Engineer: The target is the UPF0311 protein RHODOSMS8_03775 from Alphaproteobacteria, or possibly one domain of it: MSTLETEFLFEIDAELREPNLMIGAVPEGSRMIAHVEGGTFKGPRIKGTMPASGGDWVLARADGSIKIDVRAALTTDDGHNIYTYYGGRIVMTPEQMGALGDRAAAEALDPSTYYFRTNPLFEAAMDGPYAWLNHVVAVGIGRLTAKGVAYKVYALK

The starting design is a 63-residue minibinder: MSKFERLIKKALKEIKKDNPDVTDDELFFFAAYMMAKYPDGASEDDLEEALREFREALRRRRR

Backbone model:
Amino acid sequence: MSTLETEFLFEIDAELREPNLMIGAVPEGSRMIAHVEGGTFKGPRIKGTMPASGGDWVLARADGSIKIDVRAALTTDDGHNIYTYYGGRIVMTPEQMGALGDRAAAEALDPSTYYFRTNPLFEAAMDGPYAWLNHVVAVGIGRLTAKGVAYKVYALK
Amino acid sequence: MSKFERLIKKALKEIKKDNPDVTDDELFFFAAYMMAKYPDGASEDDLEEALREFREALRRRRR
């Protein structure tokens, strides 16, 4: 049996606007929009900030799981913009889910006790130094933070 | 709307009245908690217990 090989790309700390934009109960579940207000990302090949131009169209589904649906941007320290988009899942115990309304309480949860996974894809200008991101399928391992969310992002090799 | 859904809505309205600092995020995630814990619906006793726990959590949270 083969094992999955990965390369660490970067860690990102995303700051989400307070309050979230609450849509409420819709036919698919309960919807809110978590807007990106800022953030930073840093890794061995790439680093920079997050502009306030994206968000997560969050859906709490009928089984209590959270569906992630993100479109966001990254701006590198050397001035290049990158589009990233991804889905994902947050799966927690009911007790953990009940704590998420308070970001300090959410940050206090041990990330090893809940499942928070995403599948980032990227678009970077073909004539720029980050065009290699166009060929990456990634996995994000997330945790909840007092300012929003953080991810460690790994490329599948 | 089911009886369970109506009971939750009524209870959340009372929580907002009794806890004016409760946030929409807290209400959102309490609803998600209920869906996760009671996928087939809950008895009135289960709902009452869940609401007791939620009120306790609201009292304990940091500012």
């Amino acid at each position: 049996m083969s094992t999955l090989e990965t390369e660490f790309l970067f860690e990102i700390d995303a700051e989400l606007r307070e309050p979230n934009l609450m849509i409420g109960a819709v036919p698919e579940g309960s919807r809110m929009i978590a807007h990106v207000e800022g953030g930073t990302f840093k890794g061995p090949r790439i680093k920079g900030t997050m502009p306030a131009s994206g968000g997560d169209w969050v859906l709490a589904r009928a089984d209590g799981s959270i569906k992630i649906d993100v479109r966001a941007a990254l701006t590198t320290d050397d001035g290049h913009n990158i589009y990233t988009y991804y889905g994902g899942r947050i799966v927690m115990t009911p007790e953990q889910m009940g704590a998420l309304g308070d970001r300090a309480a959410a940050e206090a949860l041990d990330p090893s006790t809940y499942y928070f996974r995403t599948n980032p894809l990227f678009e970077a200008a073909m004539d720029g130094p980050y065009a290699w991101l166009n060929h990456v399928v990634a996995v994000g391992i997330g945790r909840l933070t007092a300012k929003g969310v953080a991810y460690k992002v790994y490329a599948l090799k | 709307m089911s009886k369970f859904e109506r009971l939750i809505k009524k209870a959340l309205k009372e929580i907002k009245k009794d806890n004016p600092d409760v946030t929409d995020d807290e209400l959102f995630f309490f609803a998600a908690y209920m869906m996760a814990k009671y996928p087939d619906g809950a008895s009135e006793d289960d709902l009452e217990e869940a609401l007791r726990e939620f009120r306790e959590a609201l009292r304990r949270r940091r500012r």

How does it sit on the target?

Analyst: It has no reliably predicted position there. All structures and binding outcomes here are computed, not measured. Each variant is compared with the baseline, the best design so far.

Engineer: What does A36Y do, in the binder's second helix?

Analyst: A36Y is predicted to be damaging. Neither the alanine nor the much larger tyrosine version docks convincingly, so contacts cannot explain the difference.

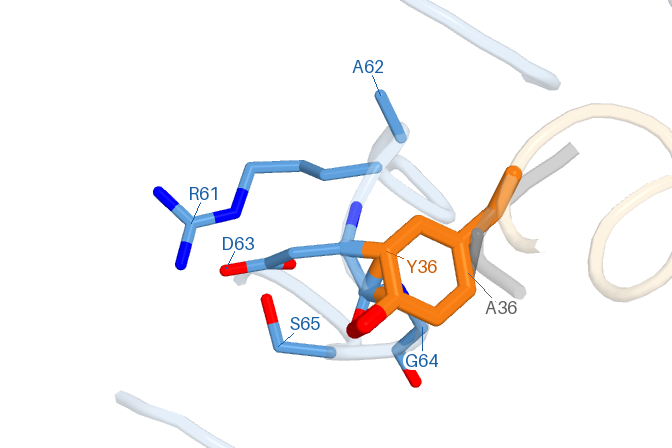
A36Y near target Ala62, Asp63 and Gly64, with the old binder laid onto the new pose, the old side chain gray, the new orange and target residues blue. These views use one predicted model apiece and draw its polar contacts as dashes; only those that persist from model to model count as bonds in the text.

Engineer: And F29L, in the same helix?

Analyst: F29L is also predicted to be damaging. Leucine stays hydrophobic but gives up the aromatic ring. The placement remains uncertain, leaving no contact to blame.

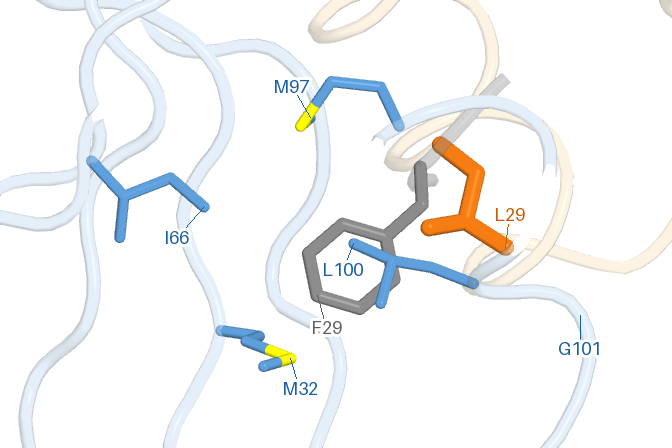
F29L with target Met32, Met97 and Leu100.

Engineer: What about Y33A?

Analyst: Y33A is predicted to be advantageous and becomes the baseline. The binder now has a credible pose, with Ala33 against Pro94 and Met97 on a target helix. The tyrosine probably takes up too much room, whereas a methyl group lets the helices approach.

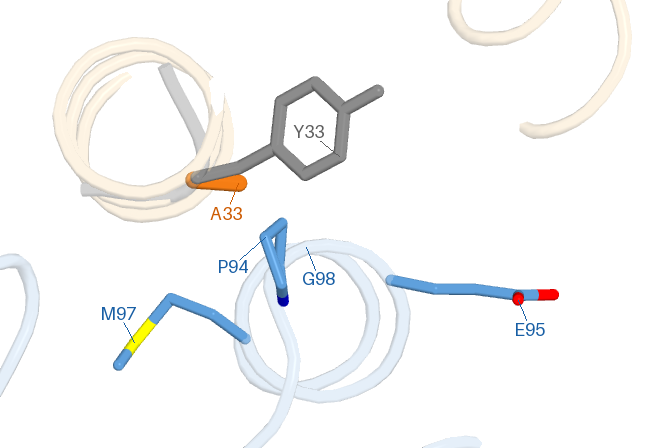
Y33A with target Pro94 and Met97.

Engineer: How does D25W+A36S fare?

Analyst: It is predicted to be severely damaging, and the defined pose disappears. In the baseline, binder Asp25 hydrogen-bonds to target Asn20, including its backbone, and touches Met22, while Ala36 rests on target Gly64. Tryptophan cannot mimic a carboxylate, but the serine may contribute too.

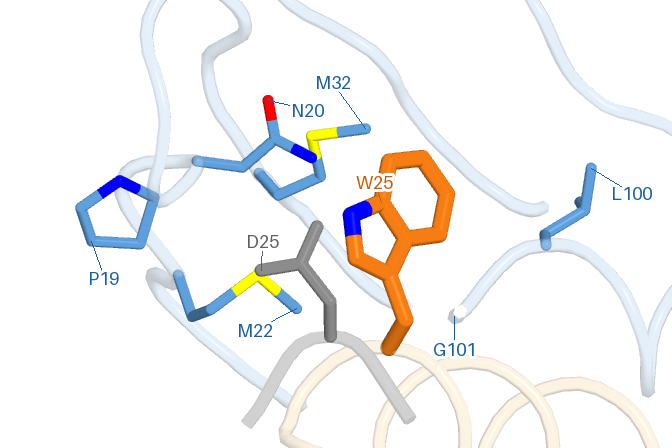
D25W with target Asn20 and Met22.

Engineer: What happens with R61Y, in the third helix?

Analyst: R61Y is predicted to be damaging, and docking becomes uncertain. Binder Arg61 hydrogen-bonds to the backbone of target Gly98 and lies against Asp102. A long, positive hydrogen-bond donor plausibly suits that spot better than a rigid ring.

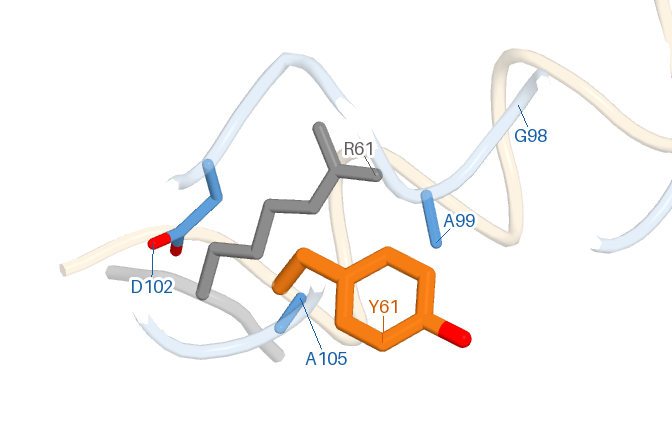
R61Y with target Gly98 and Asp102.

Engineer: And M35R, back in the second helix?

Analyst: M35R is predicted to be tolerated, with no real change, so methionine stays. Met35 only grazes target Ala62; arginine rests on it and hydrogen-bonds to Ser30. That gain may be offset elsewhere, as binder Phe29 leaves target Gly101 and binder Arg61 leaves Asp102.

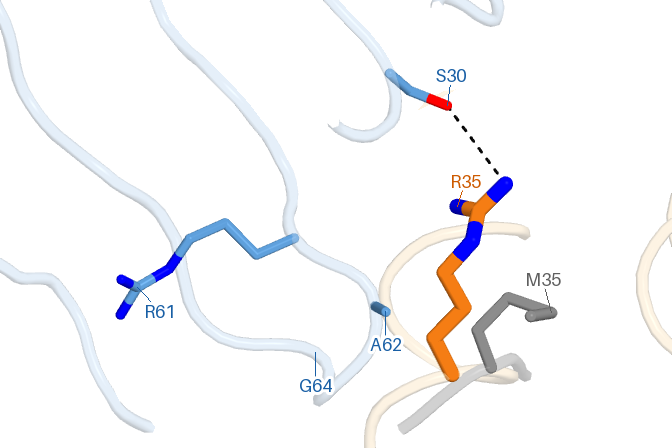
M35R with target Ser30 and Ala62.

Engineer: What does K37M do?

Analyst: The mutation is predicted to be damaging. Both side chains lean on target Pro94, though binder Phe29 loses touch with target Gly101. Removing the positive charge might matter, but the contacts give no clear explanation.

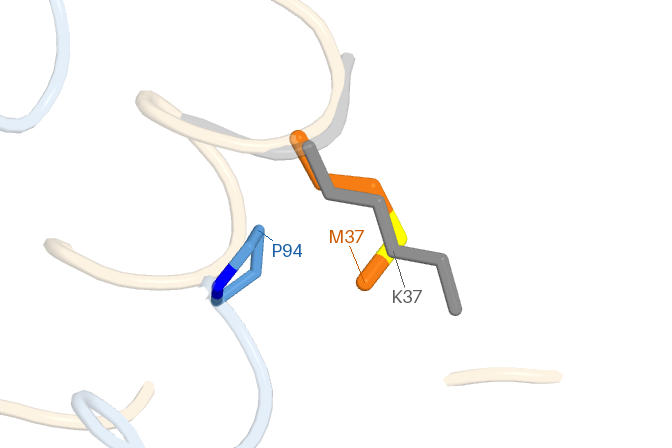
K37M with target Pro94.

Engineer: How about E26H+A33L?

Analyst: This pair is predicted to be highly damaging. The baseline has Glu26 on target Gly101 and Ala33 on Pro94 and Met97, while the variant has no dependable placement. Leucine may bring back the crowding suspected for tyrosine, although the histidine could also be responsible.

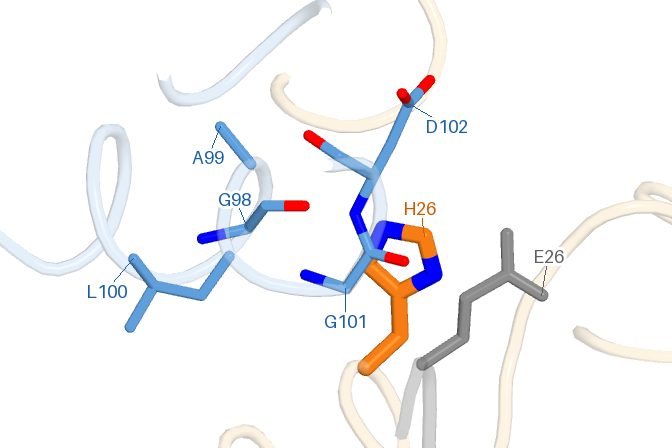
E26H with target Leu100, Gly101 and Asp102.

Engineer: And D25H?

Analyst: D25H is predicted to be very damaging, leaving no settled pose. Since it is the only mutation, binder Asp25 does appear important. Its short carboxylate probably meets target Asn20 in a hydrogen-bonding geometry that neither histidine nor tryptophan can match.

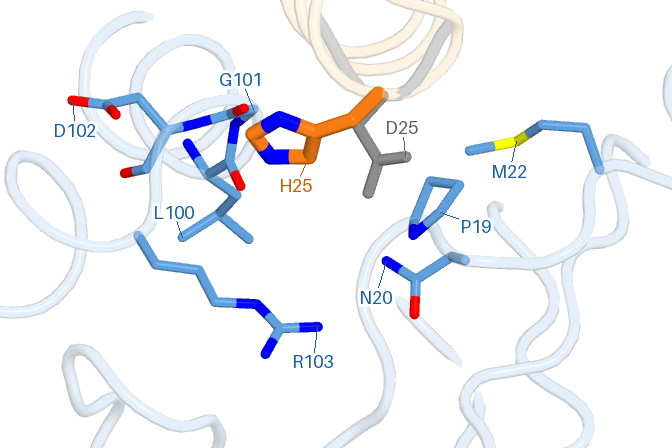
D25H near target Asn20 and Met22, with the variant laid onto the earlier design's pose.

Engineer: What comes of D21S+A36I?

Analyst: The pair is predicted to be advantageous, and both mutations enter the baseline. Binder position 21, in a loop, makes no lasting target contact either way. Ala36 reaches only target Gly64, while isoleucine also covers Thr93, Pro94 and Met97. That wider nonpolar packing is the likelier cause, though it is not isolated. The earlier tyrosine result, from the starting design, suggests bulk alone is not enough.

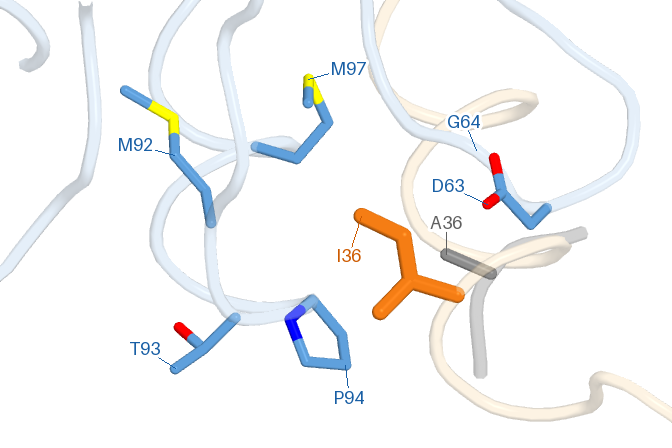
A36I with target Gly64, Thr93, Pro94 and Met97.

Engineer: What about T23H+A33V?

Analyst: It is predicted to be strongly damaging, with no trustworthy pose. In the baseline, binder loop residue Thr23 just brushes target Gly101, and Ala33 fits against Pro94 and Met97. Even valine may be too large there, but the histidine's share cannot be separated.

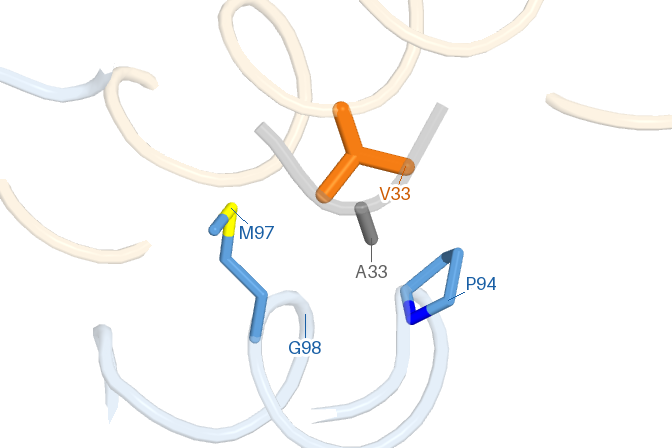
A33V with target Pro94, Met97 and Gly98.

Engineer: How does M35R behave with Ile36 beside it?

Analyst: Again it is predicted to be tolerated, about level with the baseline, and is not kept. Methionine now sits on target Ala62. Arginine adds Gly64 but forms no hydrogen bond to Ser30, and the extra contact seems to count for little.

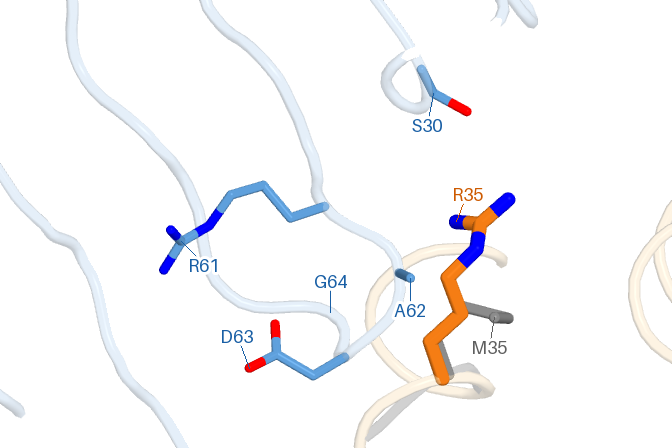
M35R with target Ser30, Ala62 and Gly64.

Engineer: And K9Q, in the first helix?

Analyst: K9Q is predicted to be advantageous and is carried forward. Lysine has no consistent target contact, and the neutral glutamine only skims target Ala25 and Ser30, which hardly explains the gain. Binder Phe29 also leaves target Gly101, so that contact looks dispensable.

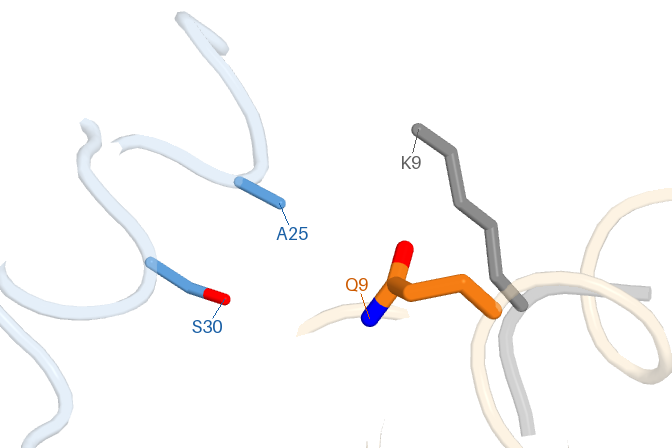
K9Q with target Ala25 and Ser30.

Engineer: What does K13R do, one turn along?

Analyst: K13R is predicted to be tolerated, making essentially no difference, so Lys13 stays. Both side chains are positive, and neither steadily engages the target.

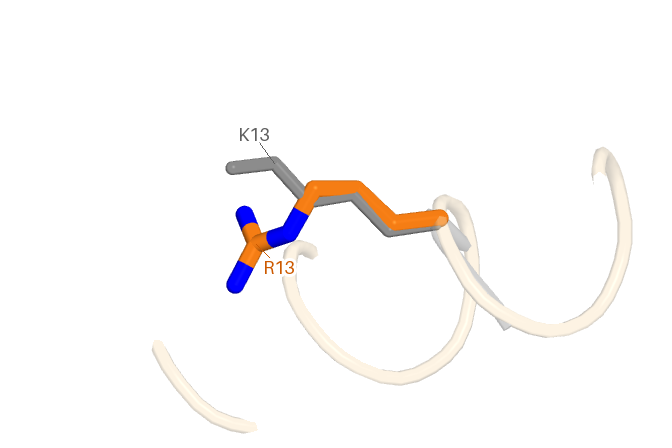
K13R, with no target residue close enough to be drawn.

Engineer: How does F29S+K37E fare?

Analyst: Together they are predicted to be severely damaging. Binder Phe29 packs against target Met32, Met97 and Leu100. Serine keeps Leu100, touches Gly98 and hydrogen-bonds to the Gly101 backbone, but loses both methionines. Glu37 still meets target Pro94, yet puts a negative charge near Glu95. Binder Phe28 also trades target Arg31 for Ile66. Lost hydrophobic packing and charge repulsion could both contribute.

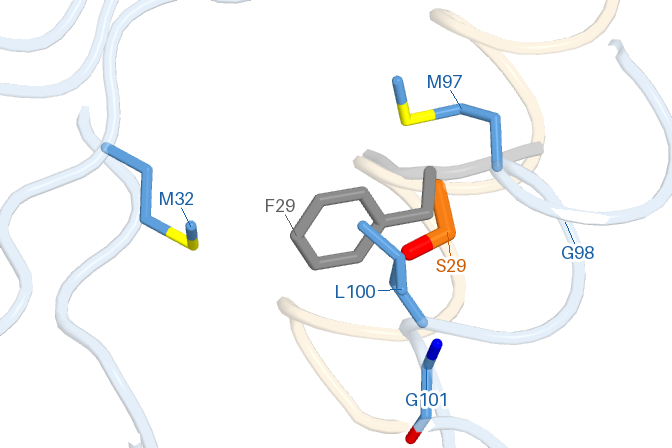
F29S with target Met32, Met97, Leu100 and Gly101.

Engineer: What about D24I?

Analyst: D24I is predicted to be highly damaging, and the binder loses its clear placement. Asp24 lies against target Met22, which might seem to invite a hydrophobic residue. But it sits at the start of the second helix, where aspartate often stabilizes the first turn, so the cost may be structural.

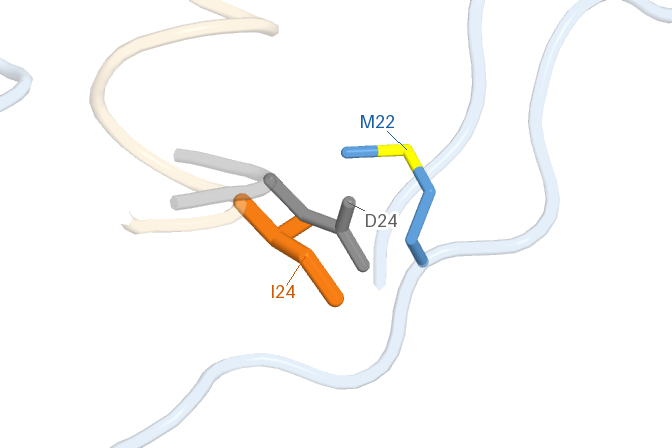
D24I with target Met22.

Engineer: And M35E+K37R?

Analyst: The combination is predicted to be damaging. Arg37 keeps the lysine's contact with target Pro94 and adds a salt bridge to Glu95. Glu35 keeps the methionine's contact with target Ala62 but also meets the acidic Asp63. Pairing those acids may outweigh the salt bridge, though neither mutation is seen alone.

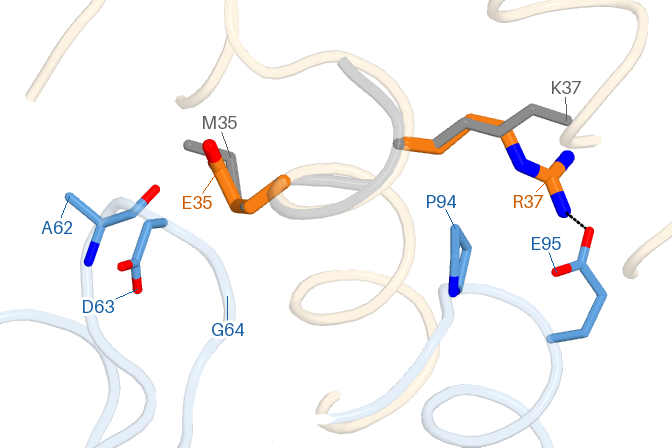
M35E+K37R with target Ala62, Asp63, Pro94 and Glu95.

Engineer: What happens with M35R+Y38F+A50S?

Analyst: This variant is predicted to be advantageous, and all three mutations are kept. Where Met35 touches only target Ala62, arginine adds Gly64 and a hydrogen bond to Ser30. Binder positions 38, in a loop, and 50, in the third helix, have no stable target contact before or after. They might help indirectly, since M35R alone is neutral on earlier baselines, but no single mutation can take the credit.

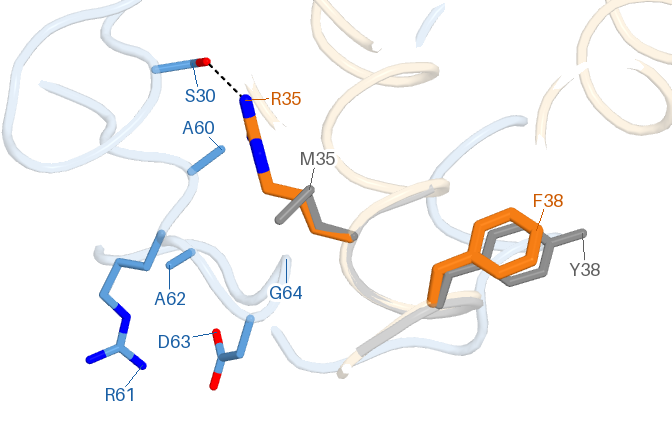
M35R+Y38F with target Ser30, Ala62 and Gly64.

Engineer: Which design is best overall?

Analyst: That last variant, carrying K9Q+D21S+Y33A+M35R+A36I+Y38F+A50S, is predicted to bind far better than the start and has a well-defined interface: MSKFERLIQKALKEIKKDNPSVTDDELFFFAAAMRIKFPDGASEDDLEESLREFREALRRRRR

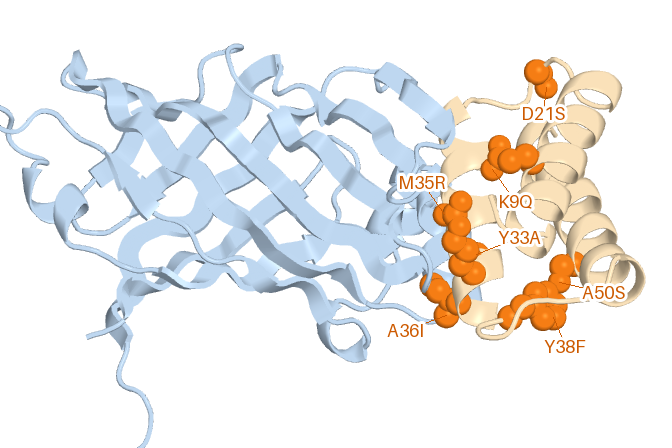
The final complex, with the target pale blue, the binder pale orange and side chains that differ from the start as orange spheres.

Engineer: So what does this target want from a binder?

Analyst: The predictions favor one helix laid across a largely hydrophobic surface. Binder Phe28 covers target Met22, Met32, Val58 and Ala60, and Phe29 meets Met32, Met97 and Leu100. Small Ala32 and Ala33 sit close against target Met97, with Ala33 also on Pro94, while the branched Ile36 spans Gly64, Thr93, Pro94 and Met97.

Around that core, they favor aspartates at binder positions 24 and 25, the latter hydrogen-bonding to target Asn20, along with lysine at 37 and arginine at 61, which reaches the target's Gly98 backbone. Position 35 accepts methionine or arginine, and neutral glutamine is preferred to lysine at 9.

They argue against replacing either aspartate with something bulky, shrinking Phe29 or enlarging Ala33. Less certainly, because the evidence comes from paired mutations, they also disfavor acids at binder positions 35 and 37, near target Asp63 and Glu95.